Researcher: The target is a transcriptional regulator of the AbrB family from Bacillota, and the sequence may be one domain of it.

Target sequence: MKSQVKDGKYMSSVKVGPKGQIVIPKEVRDLFQIQPGDTLMLLADREKGIAIERYDVFEKIADAIFAGKAKELYPDMPEEDSKVFAESIRQTKK

Starting design, heavy chain then light chain, each numbered sequentially: VH: EVQLVESGGGLVQPGGSLRLSCAASGFDFDLSGIHWVRQAPGKGLEWVASIYVKYGSTSYADSVKGRFTISADTSKNTAYLQMNSLRAEDTAVYYCARHPYFGWFLGYSKFYWGQGTLVTVSS VL: DIQMTQSPSSLSASVGDRVTITCRASQSISDDLAWYQQKPGKAPKLLIYSASKLNSGVPSRFSGSRSGTDFTLTISSLQPEDFATYYCQQDDYRLNILTFGQGTKVEIK

Here is the predicted structure of the unmutated complex.
Amino acid sequence: MKSQVKDGKYMSSVKVGPKGQIVIPKEVRDLFQIQPGDTLMLLADREKGIAIERYDVFEKIADAIFAGKAKELYPDMPEEDSKVFAESIRQTKK
Amino acid sequence: EVQLVESGGGLVQPGGSLRLSCAASGFDFDLSGIHWVRQAPGKGLEWVASIYVKYGSTSYADSVKGRFTISADTSKNTAYLQMNSLRAEDTAVYYCARHPYFGWFLGYSKFYWGQGTLVTVSS
Amino acid sequence: DIQMTQSPSSLSASVGDRVTITCRASQSISDDLAWYQQKPGKAPKLLIYSASKLNSGVPSRFSGSRSGTDFTLTISSLQPEDFATYYCQQDDYRLNILTFGQGTKVEIK
Repeated sequence: MKSQVKDGKYMSSVKVGPKGQIVIPKEVRDLFQIQPGDTLMLLADREKGIAIERYDVFEKIADAIFAGKAKELYPDMPEEDSKVFAESIRQTKK
Repeated sequence: EVQLVESGGGLVQPGGSLRLSCAASGFDFDLSGIHWVRQAPGKGLEWVASIYVKYGSTSYADSVKGRFTISADTSKNTAYLQMNSLRAEDTAVYYCARHPYFGWFLGYSKFYWGQGTLVTVSS
Repeated sequence: DIQMTQSPSSLSASVGDRVTITCRASQSISDDLAWYQQKPGKAPKLLIYSASKLNSGVPSRFSGSRSGTDFTLTISSLQPEDFATYYCQQDDYRLNILTFGQGTKVEIK
């Protein structure tokens, strides 16, 4: 499907394959420097849709939480909830 | 402790320029959305501009597009609002505000606000 | 763009009254709505975030609720310090846009 890049923004359709896979368009992979073998984090919310983000951003968040710096990231999140979130981040890679 | 301190407000003539600063501390500046919100005398709150610091992605209200520029300097933990071609209608107290990345997903979308800085555009 | 329609624009009430203020979003915003109180000459004060979460230090007479795209701020028993203007605010992370309701002025009867 044809796509357009304008002012750092991109819109295109992608088709879901038989195993639930999608192809990230080359233009997006180039724009965000996504390489084969990279891990991405998928966040889905029933009402907000699906967001895909670089896994290393989440890995830094998890590392900071385990290092006791949760309040610098999420000052209002209870520490127990932040640890659950950090553990969840690491479990997604396994 | 989360702190946001605005500065750079003052009196300026129509057509003039002014740069506001929002100095931040107590949170990870790079993983933040920073927002400018203004309130004209006797009026409600109006969103002006936003920046998501890590990616540099910006957005602007229609009333300021082409005249205002939001930016961030991670080495100084400071966001800026460059205001050009100022008009009387831009007279307001300008607040900066912050929320963390992915607060929408985690259910912690709390915004922290600064004290505001007054901009007066008058002949 | 998401529009927030806040009602009423003003109301008069007595100390002890139950007060409700509503905001309607033009499309789904999940629970991404906050309520603020503002007194003249002061910065807005956060009351409720994520639709129903009470901010630290805010009295329990304040509560927020959601039904679809309709959001309600309730003051269960109005106090003298509650006479102020109230705003709703949404944040759409996908559009990088904030939107405020036009405000509700609560005045003493």

Modeller: Every structure and binding outcome here is computed, not measured, and any of them could be mistaken.

Researcher: The starting design is the first reference. Does heavy-chain W104D/Y108V with light-chain R94D leave its binding affinity intact?

Modeller: No, predicted affinity drops sharply, and the reference stands. In CDR-H3, Trp104 packs on the target's Leu43, Lys48 and Ala51, while Tyr108 covers Asp76, Met77 and Pro78 and hydrogen-bonds to Asp81. Light-chain Arg94 only grazes Lys48. The candidate has no reliable modelled pose, so its new contacts can't be read. My inference is that a small, charged Asp104 can't replace the broad nonpolar surface of tryptophan, but the three replacements aren't separated.

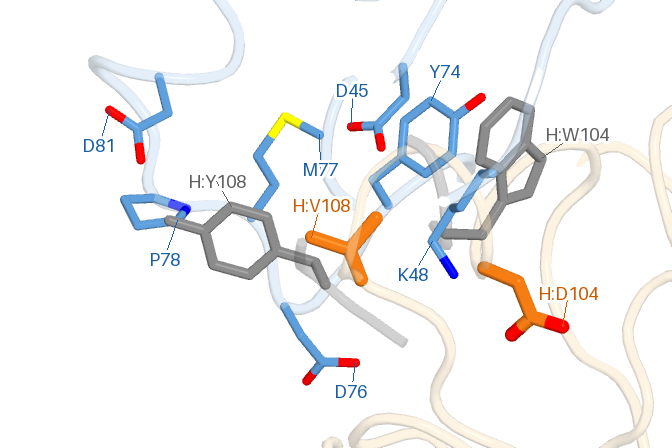
Heavy-chain W104D and Y108V near target residues Lys48, Asp76, Met77 and Asp81, with old side chains gray, new ones orange and the target blue. The close-ups each come from a single predicted structure, whose polar contacts are dashed; the discussion ignores those that don't recur across predictions.

Researcher: Judge the heavy-chain F105I/K110E, light-chain Y49Q candidate: does binding to the target drop?

Modeller: Yes, it is predicted to drop a long way, so nothing carries forward. Phe105 packs on the target's Leu43, and Lys110, also in CDR-H3, pairs its positive charge with Asp76. Light-chain Tyr49, a framework residue, just brushes Asp76. Again the pose is too uncertain to show what replaces them. The likeliest contributor is K110E, which sets a negative charge opposite a negative aspartate, though the other two changes may share the blame.

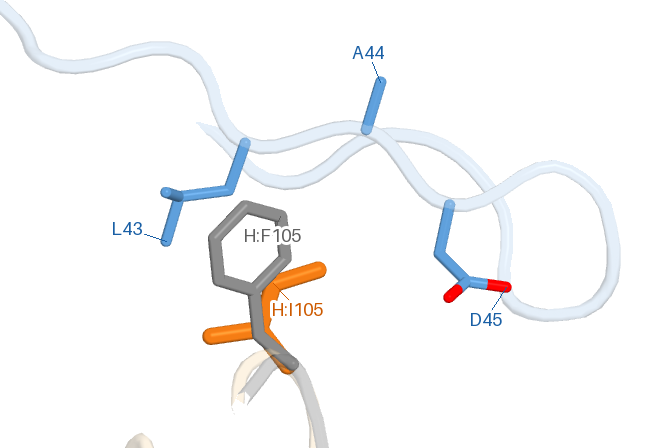
Heavy-chain F105I beside target residues Leu43, Ala44 and Asp45.

Researcher: Does heavy-chain F102L/Y108L with light-chain S30G show enhanced affinity over the reference?

Modeller: Yes, enhanced, by prediction, and all three replacements enter the new reference. In CDR-H3, Phe102 touches Leu43, Glu53, Val57, Phe58 and Ile61, whereas Leu102 keeps only Phe58. Leu108 gives up the hydrogen bond to Asp81 but packs on Tyr74, Asp76 and Met77. In CDR-L1, Gly30 loses serine's hydrogen bond to Glu47. Heavy-chain Tyr101 now packs on Ile61. That tally doesn't explain the gain, and nothing shows which replacement earns it.

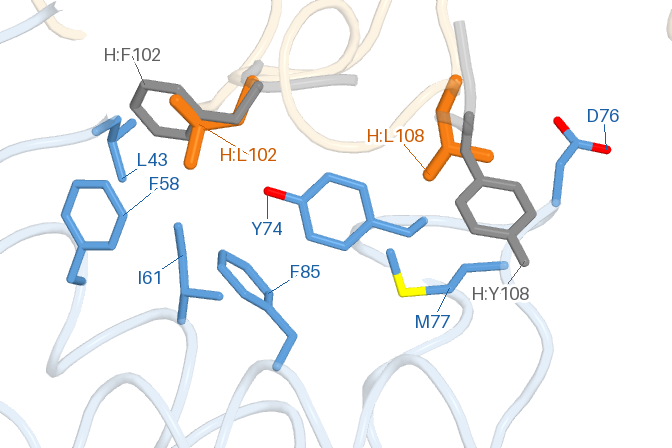
Heavy-chain F102L and Y108L near target residues Phe58, Ile61, Tyr74, Asp76 and Met77.

Researcher: Does heavy-chain G103A with light-chain Y93F improve complementarity at the interface with the target?

Modeller: Yes, binding is predicted to improve, and both replacements join the reference. Heavy-chain residue 103, in CDR-H3, has no lasting target contact as glycine or as alanine. In CDR-L3, Tyr93 packs on Lys48 and its side chain hydrogen-bonds to that residue's backbone. Phe93 keeps the packing and loses the hydrogen bond. So the aromatic ring seems to be enough here, but the contacts don't say where the improvement comes from.

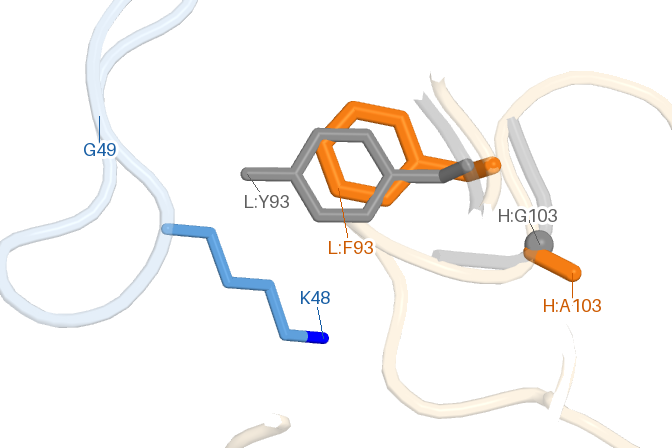
Light-chain Y93F and heavy-chain G103A, with target residues Lys48 and Gly49.

Researcher: Before I put light-chain F93E/R94K on the order sheet, tell me: does it hurt binding to the target?

Modeller: No, it's essentially neutral in the predictions, and the reference is kept. Glu93 loses phenylalanine's packing on Lys48. Next to it, Lys94 gains a side-chain hydrogen bond to the Lys48 backbone, where Arg94 merely skims the strand. Elsewhere, heavy-chain Asp30 loses its salt bridge with Lys60, while Tyr55 and Leu108 each pick up some packing. The gains and losses probably offset each other.

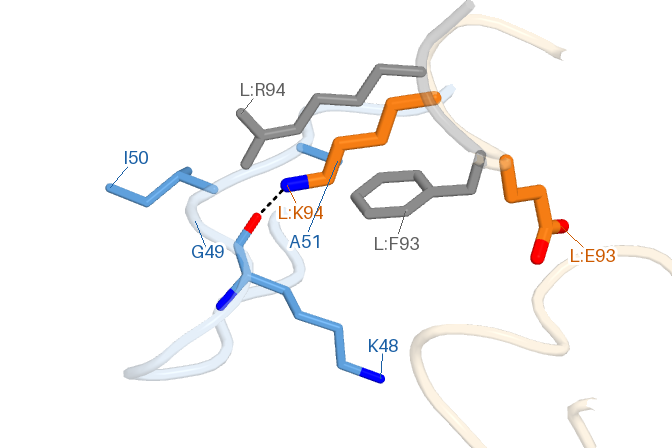
Light-chain R94K and F93E beside target residues Lys48, Gly49, Ile50 and Ala51.

Researcher: Does heavy-chain Y101G/Y112H with light-chain F93K leave the binding affinity intact?

Modeller: No, predicted affinity falls steeply, and the reference stays put. Tyr101, in CDR-H3, hydrogen-bonds to Glu53, packs on Val57 and Ile61, and makes a backbone hydrogen bond to Tyr74; Gly101 holds none of these. His112 only skims Asp76, where Tyr112 hydrogen-bonds to it and packs on Pro75. Light-chain Lys93 loses the contact with Lys48. The missing Tyr101 side chain is a plausible main cause, but the trial can't isolate it.

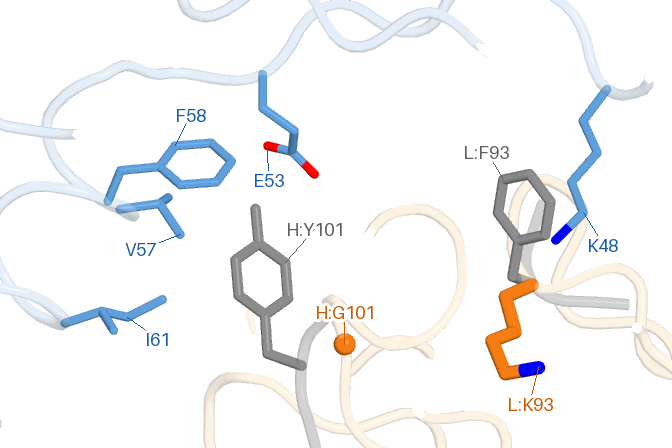
Heavy-chain Y101G and light-chain F93K, with target residues Lys48, Glu53, Val57 and Ile61.

Researcher: Judge the heavy-chain L106E/L108N, light-chain F93R candidate: does binding drop?

Modeller: Yes, the predicted drop is large, and none of the three is adopted. Leu106 packs on Tyr74, Met77 and Phe85, and Leu108 on Tyr74 and Met77, so this part of CDR-H3 meets a largely nonpolar patch. Light-chain Phe93 packs on Lys48. The candidate's pose isn't dependable enough to list new contacts. Putting charged Glu106 and polar Asn108 against that patch probably costs binding, with Arg93 a possible contributor.

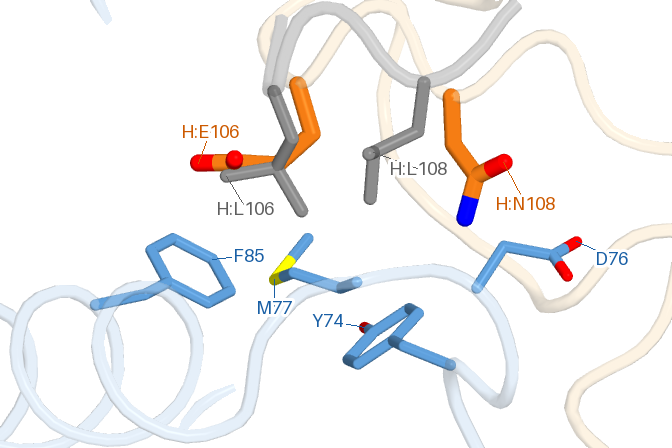
Heavy-chain L106E and L108N near target residues Tyr74, Asp76, Met77 and Phe85.

Researcher: Does heavy-chain D30Y/Y55A show enhanced affinity over the reference?

Modeller: No, it's comparable by prediction, so Asp30 and Tyr55 remain. Asp30, in CDR-H1, forms a salt bridge with Lys60, and Tyr30 makes no steady contact in its place. Tyr55, in CDR-H2, only grazes Glu53, Arg54 and Val57, and Ala55 touches nothing reliably. Leu31 also stops packing on Lys60. My inference is that this edge contributes little in this reference, since losing its contacts changes so little.

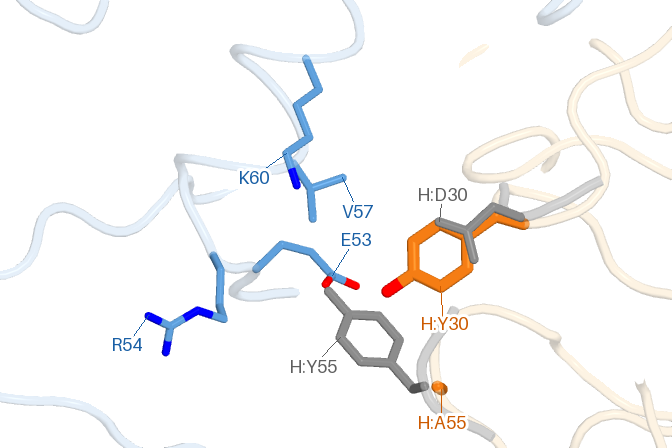
Heavy-chain Y55A and D30Y around target residues Glu53, Arg54, Val57 and Lys60.

Researcher: Does heavy-chain D28E/L108M with light-chain D32N improve complementarity with the target?

Modeller: No, binding is predicted to worsen, and the reference is unchanged. Glu28, in CDR-H1, keeps aspartate's backbone hydrogen bond with Glu72 and its packing on Leu73, but its acidic group now lies close to acidic Glu72. Met108 still covers Tyr74 and Met77 and adds Asp76. In CDR-L1, Asn32 swaps a salt bridge with Lys48 for an uncharged hydrogen bond. Weaker electrostatics at 28 and 32 could explain the loss, though the trial doesn't separate them.

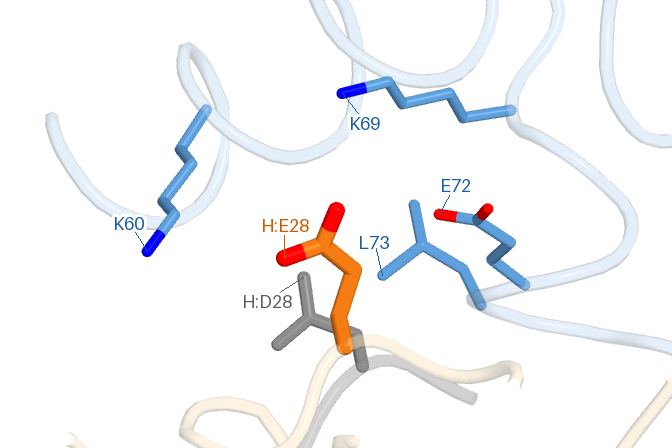
Heavy-chain D28E near target residues Lys60, Lys69, Glu72 and Leu73.

Researcher: Before I put heavy-chain D30E/K54L with light-chain D91H on the order sheet, tell me: does it hurt binding?

Modeller: No, it actually helps, according to the predictions, and all three replacements go into the reference. Glu30 preserves the salt bridge with Lys60. In CDR-H2, Leu54 packs on Val57 just as Lys54 does. Light-chain residue 91, in CDR-L3, has no steady target contact before or after. Removing a positive charge from the neighbourhood of Lys60 may help, but that credit can't be assigned to K54L alone.

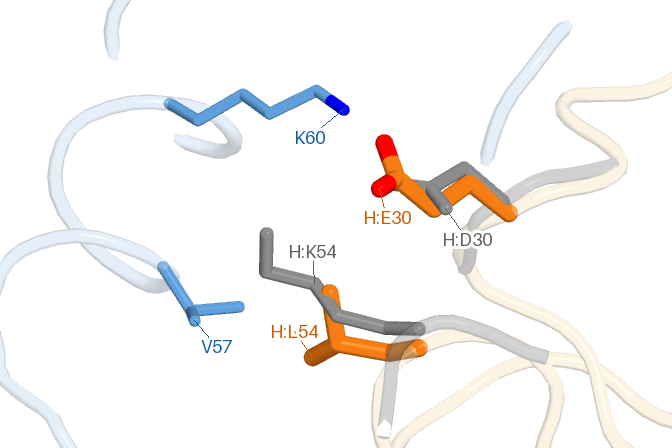
Heavy-chain K54L and D30E beside target residues Val57 and Lys60.

Researcher: Does light-chain D32G/L95Y leave the binding affinity intact?

Modeller: No, affinity is predicted to drop, and the reference holds. Asp32 packs on Lys48 and forms a salt bridge with it; Gly32 has no side chain to do either. Residue 95, in CDR-L3, makes no steady contact as leucine or tyrosine. Phe93 and Arg94 also lose their contacts with Lys48, while Ser28 gains a hydrogen bond to the Glu47 backbone. Losing the negative charge opposite Lys48 is the likely reason, with L95Y not excluded.

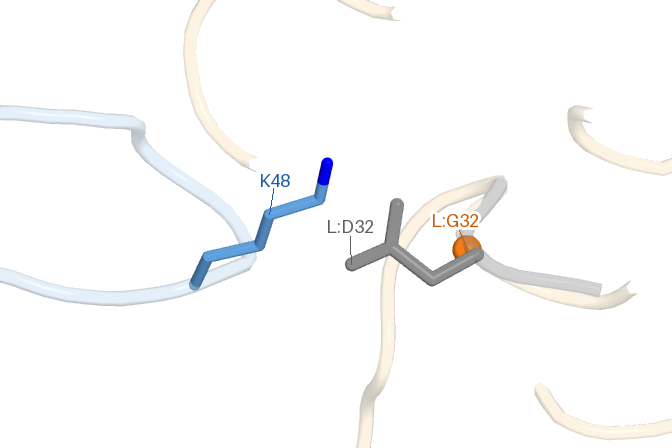
Light-chain D32G facing target residue Lys48.

Researcher: Judge the light-chain I29L/Y49D candidate: does binding to the target drop?

Modeller: No, it holds steady in the predictions, and the reference keeps Ile29 and Tyr49. Leu29, in CDR-L1, brushes Lys48 much as isoleucine does, and residue 49 has no steady contact either way. The model does lose the Asp32 salt bridge and the Arg94 hydrogen bond at Lys48, yet the ranking barely moves. The contacts don't explain that, so it tempers any claim about how much those two interactions are worth.

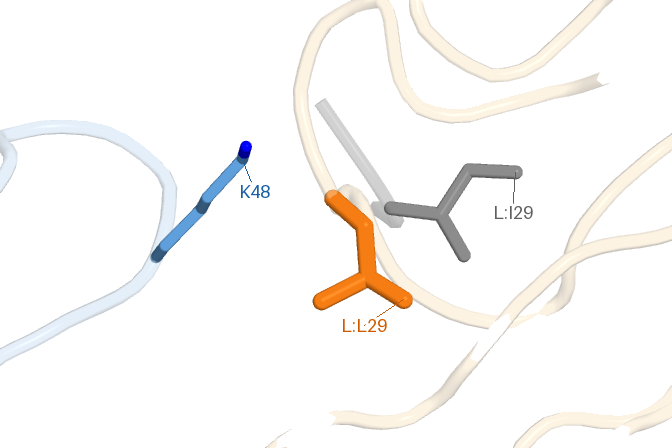
Light-chain I29L near target residue Lys48.

Researcher: Does heavy-chain D28S/Y101L/L106P show enhanced affinity over the reference?

Modeller: No, it's far diminished by prediction, and nothing is kept. The reference uses Asp28 at Glu72 and Leu73, Tyr101 at Glu53, Val57, Ile61 and Tyr74, and Leu106 at Tyr74, Met77 and Phe85. No trustworthy pose emerges for the candidate. Leu101 is nonpolar but lacks the hydroxyl that can hydrogen-bond to Glu53, which may be part of the cost. The three effects remain entangled.

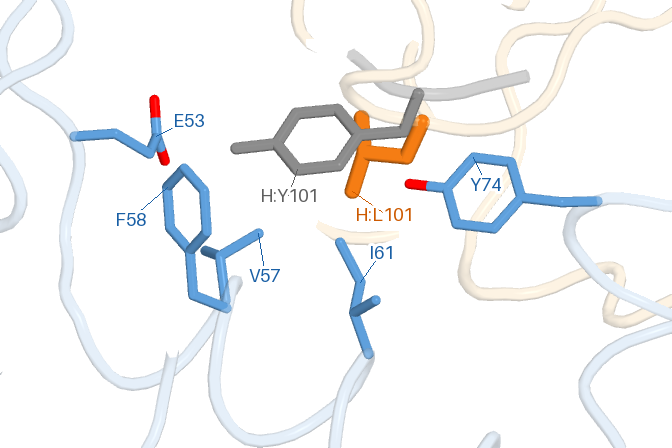
Heavy-chain Y101L near target residues Glu53, Val57, Ile61 and Tyr74.

Researcher: Does heavy-chain L102W with light-chain Y49W/R94S improve complementarity with the target?

Modeller: No, binding is expected to worsen, and the reference stays. Trp102 makes more contacts than Leu102: it adds Leu43, Ala51 and Glu53 to Phe58, with a hydrogen bond to Glu53. Light-chain Trp49 gains packing on Asp76. But Ser94 loses arginine's hydrogen bonds to the backbones of Lys48 and Ile50, heavy-chain Tyr101 leaves Ile61, and Trp104 leaves Leu43. The bulkier Trp102 probably comes at its neighbours' expense, though Ser94 may matter as well.

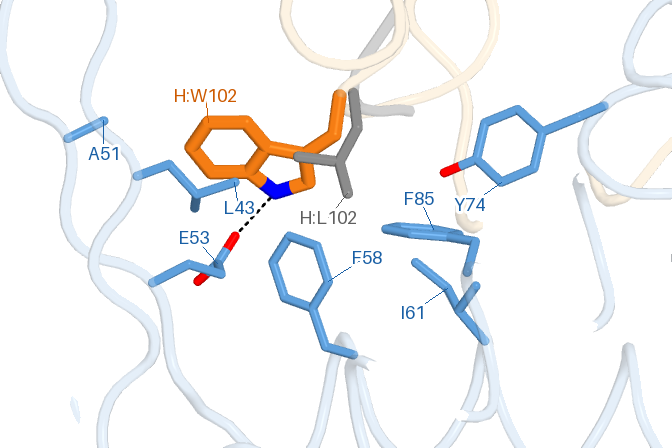
Heavy-chain L102W among target residues Leu43, Ala51, Glu53, Phe58 and Ile61.

Researcher: Before I put heavy-chain D28E with light-chain D32P/F93L on the order sheet, tell me: does it hurt binding?

Modeller: Yes, binding suffers badly in the predictions, and the reference is retained. Glu28 again keeps its contacts with Glu72 and Leu73 while bringing like charges together. Pro32 loses both the packing and the salt bridge at Lys48, and Leu93 loses phenylalanine's packing there. Arg66 also drops its salt bridge with Glu47. The light chain's weakened hold on this charged stretch is a reasonable explanation, but not an isolated one.

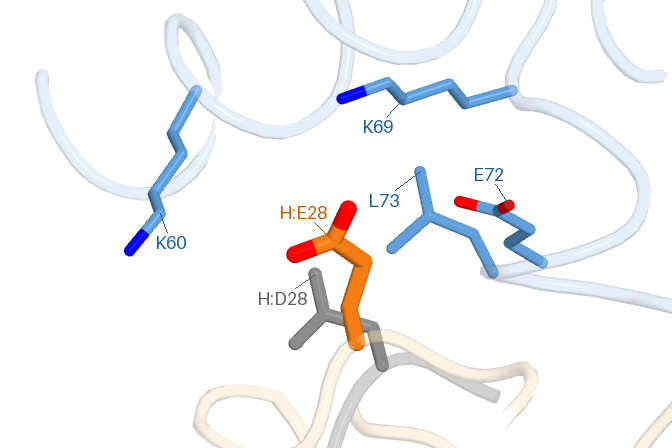
Heavy-chain D28E beside target residues Lys60, Lys69, Glu72 and Leu73.

Researcher: Does heavy-chain R98W/F105E leave the binding affinity intact?

Modeller: No, predicted affinity drops, and neither replacement is adopted. Trp98, in CDR-H3, packs on Pro75, where Arg98 only grazes Glu72, Leu73 and Pro75. Glu105 gives up phenylalanine's packing on Leu43 and makes a backbone hydrogen bond to Lys48. Trp104 also loses Leu43 and Ala51. A charged side chain is a poor match for nonpolar Leu43, so F105E is the likelier culprit, without proof.

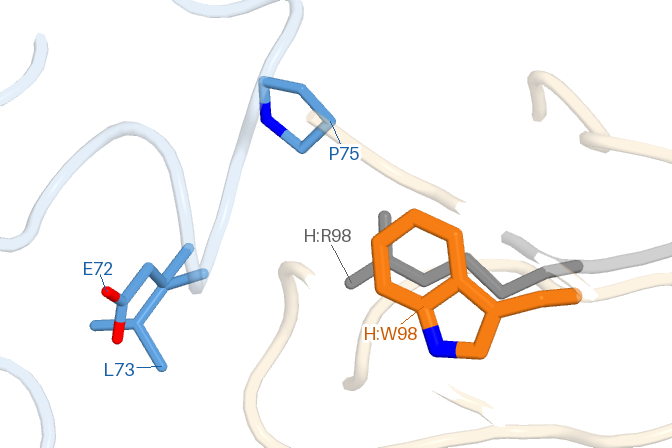
Heavy-chain R98W near target residues Glu72, Leu73 and Pro75.

Researcher: Which candidate finishes as the overall best?

Modeller: The one with heavy-chain D30E/K54L/F102L/G103A/Y108L and light-chain S30G/D91H/Y93F. It is predicted to bind far better than the starting design, with moderate confidence in its interface.

Final design, heavy chain then light chain: VH: EVQLVESGGGLVQPGGSLRLSCAASGFDFELSGIHWVRQAPGKGLEWVASIYVLYGSTSYADSVKGRFTISADTSKNTAYLQMNSLRAEDTAVYYCARHPYLAWFLGLSKFYWGQGTLVTVSS VL: DIQMTQSPSSLSASVGDRVTITCRASQSIGDDLAWYQQKPGKAPKLLIYSASKLNSGVPSRFSGSRSGTDFTLTISSLQPEDFATYYCQQHDFRLNILTFGQGTKVEIK

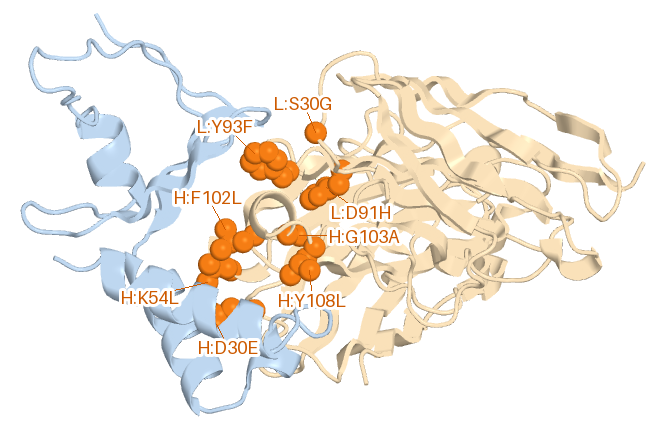
The whole final complex, with the target pale blue, the binder pale orange and the side chains that differ from the start shown as orange spheres.

Researcher: So what does this target want from a binder?

Modeller: The predictions favor a heavy-chain CDR-H3 that is mostly nonpolar, with a few well-placed polar groups. Trp104 and Phe105 cover Leu43, and Leu106 and Leu108 cover Tyr74 and Met77. Charged or polar replacements at these four positions appear only in losing candidates, always alongside other changes. Tyr101 suits its site by combining an aromatic ring with a hydrogen bond to Glu53; Gly and Leu there both accompany large losses. At 102, Leu sits in the best design, and the larger Trp brings more contacts but no predicted gain.

Charge should complement the target. Heavy-chain Lys110 faces Asp76, Glu30 faces Lys60, and light-chain Arg66 faces Glu47. Light-chain Asp32 faces Lys48, and Asn, Gly and Pro there all occur in weaker candidates. Heavy-chain Asp28 also looks worth keeping, since Glu and Ser fare no better in combination.

Some sites look more forgiving: heavy-chain Tyr55 and light-chain Ile29, Tyr49 and Arg94 each tolerate at least one replacement. Light-chain Phe93 is ambiguous, because Glu holds steady beside Lys94 while Lys, Arg and Leu appear in steep losses.

The things to avoid are acidic groups facing Asp76 or Leu43, and trading away Tyr101. Because nearly every candidate combines replacements, single-replacement tests would be the best check on these lessons.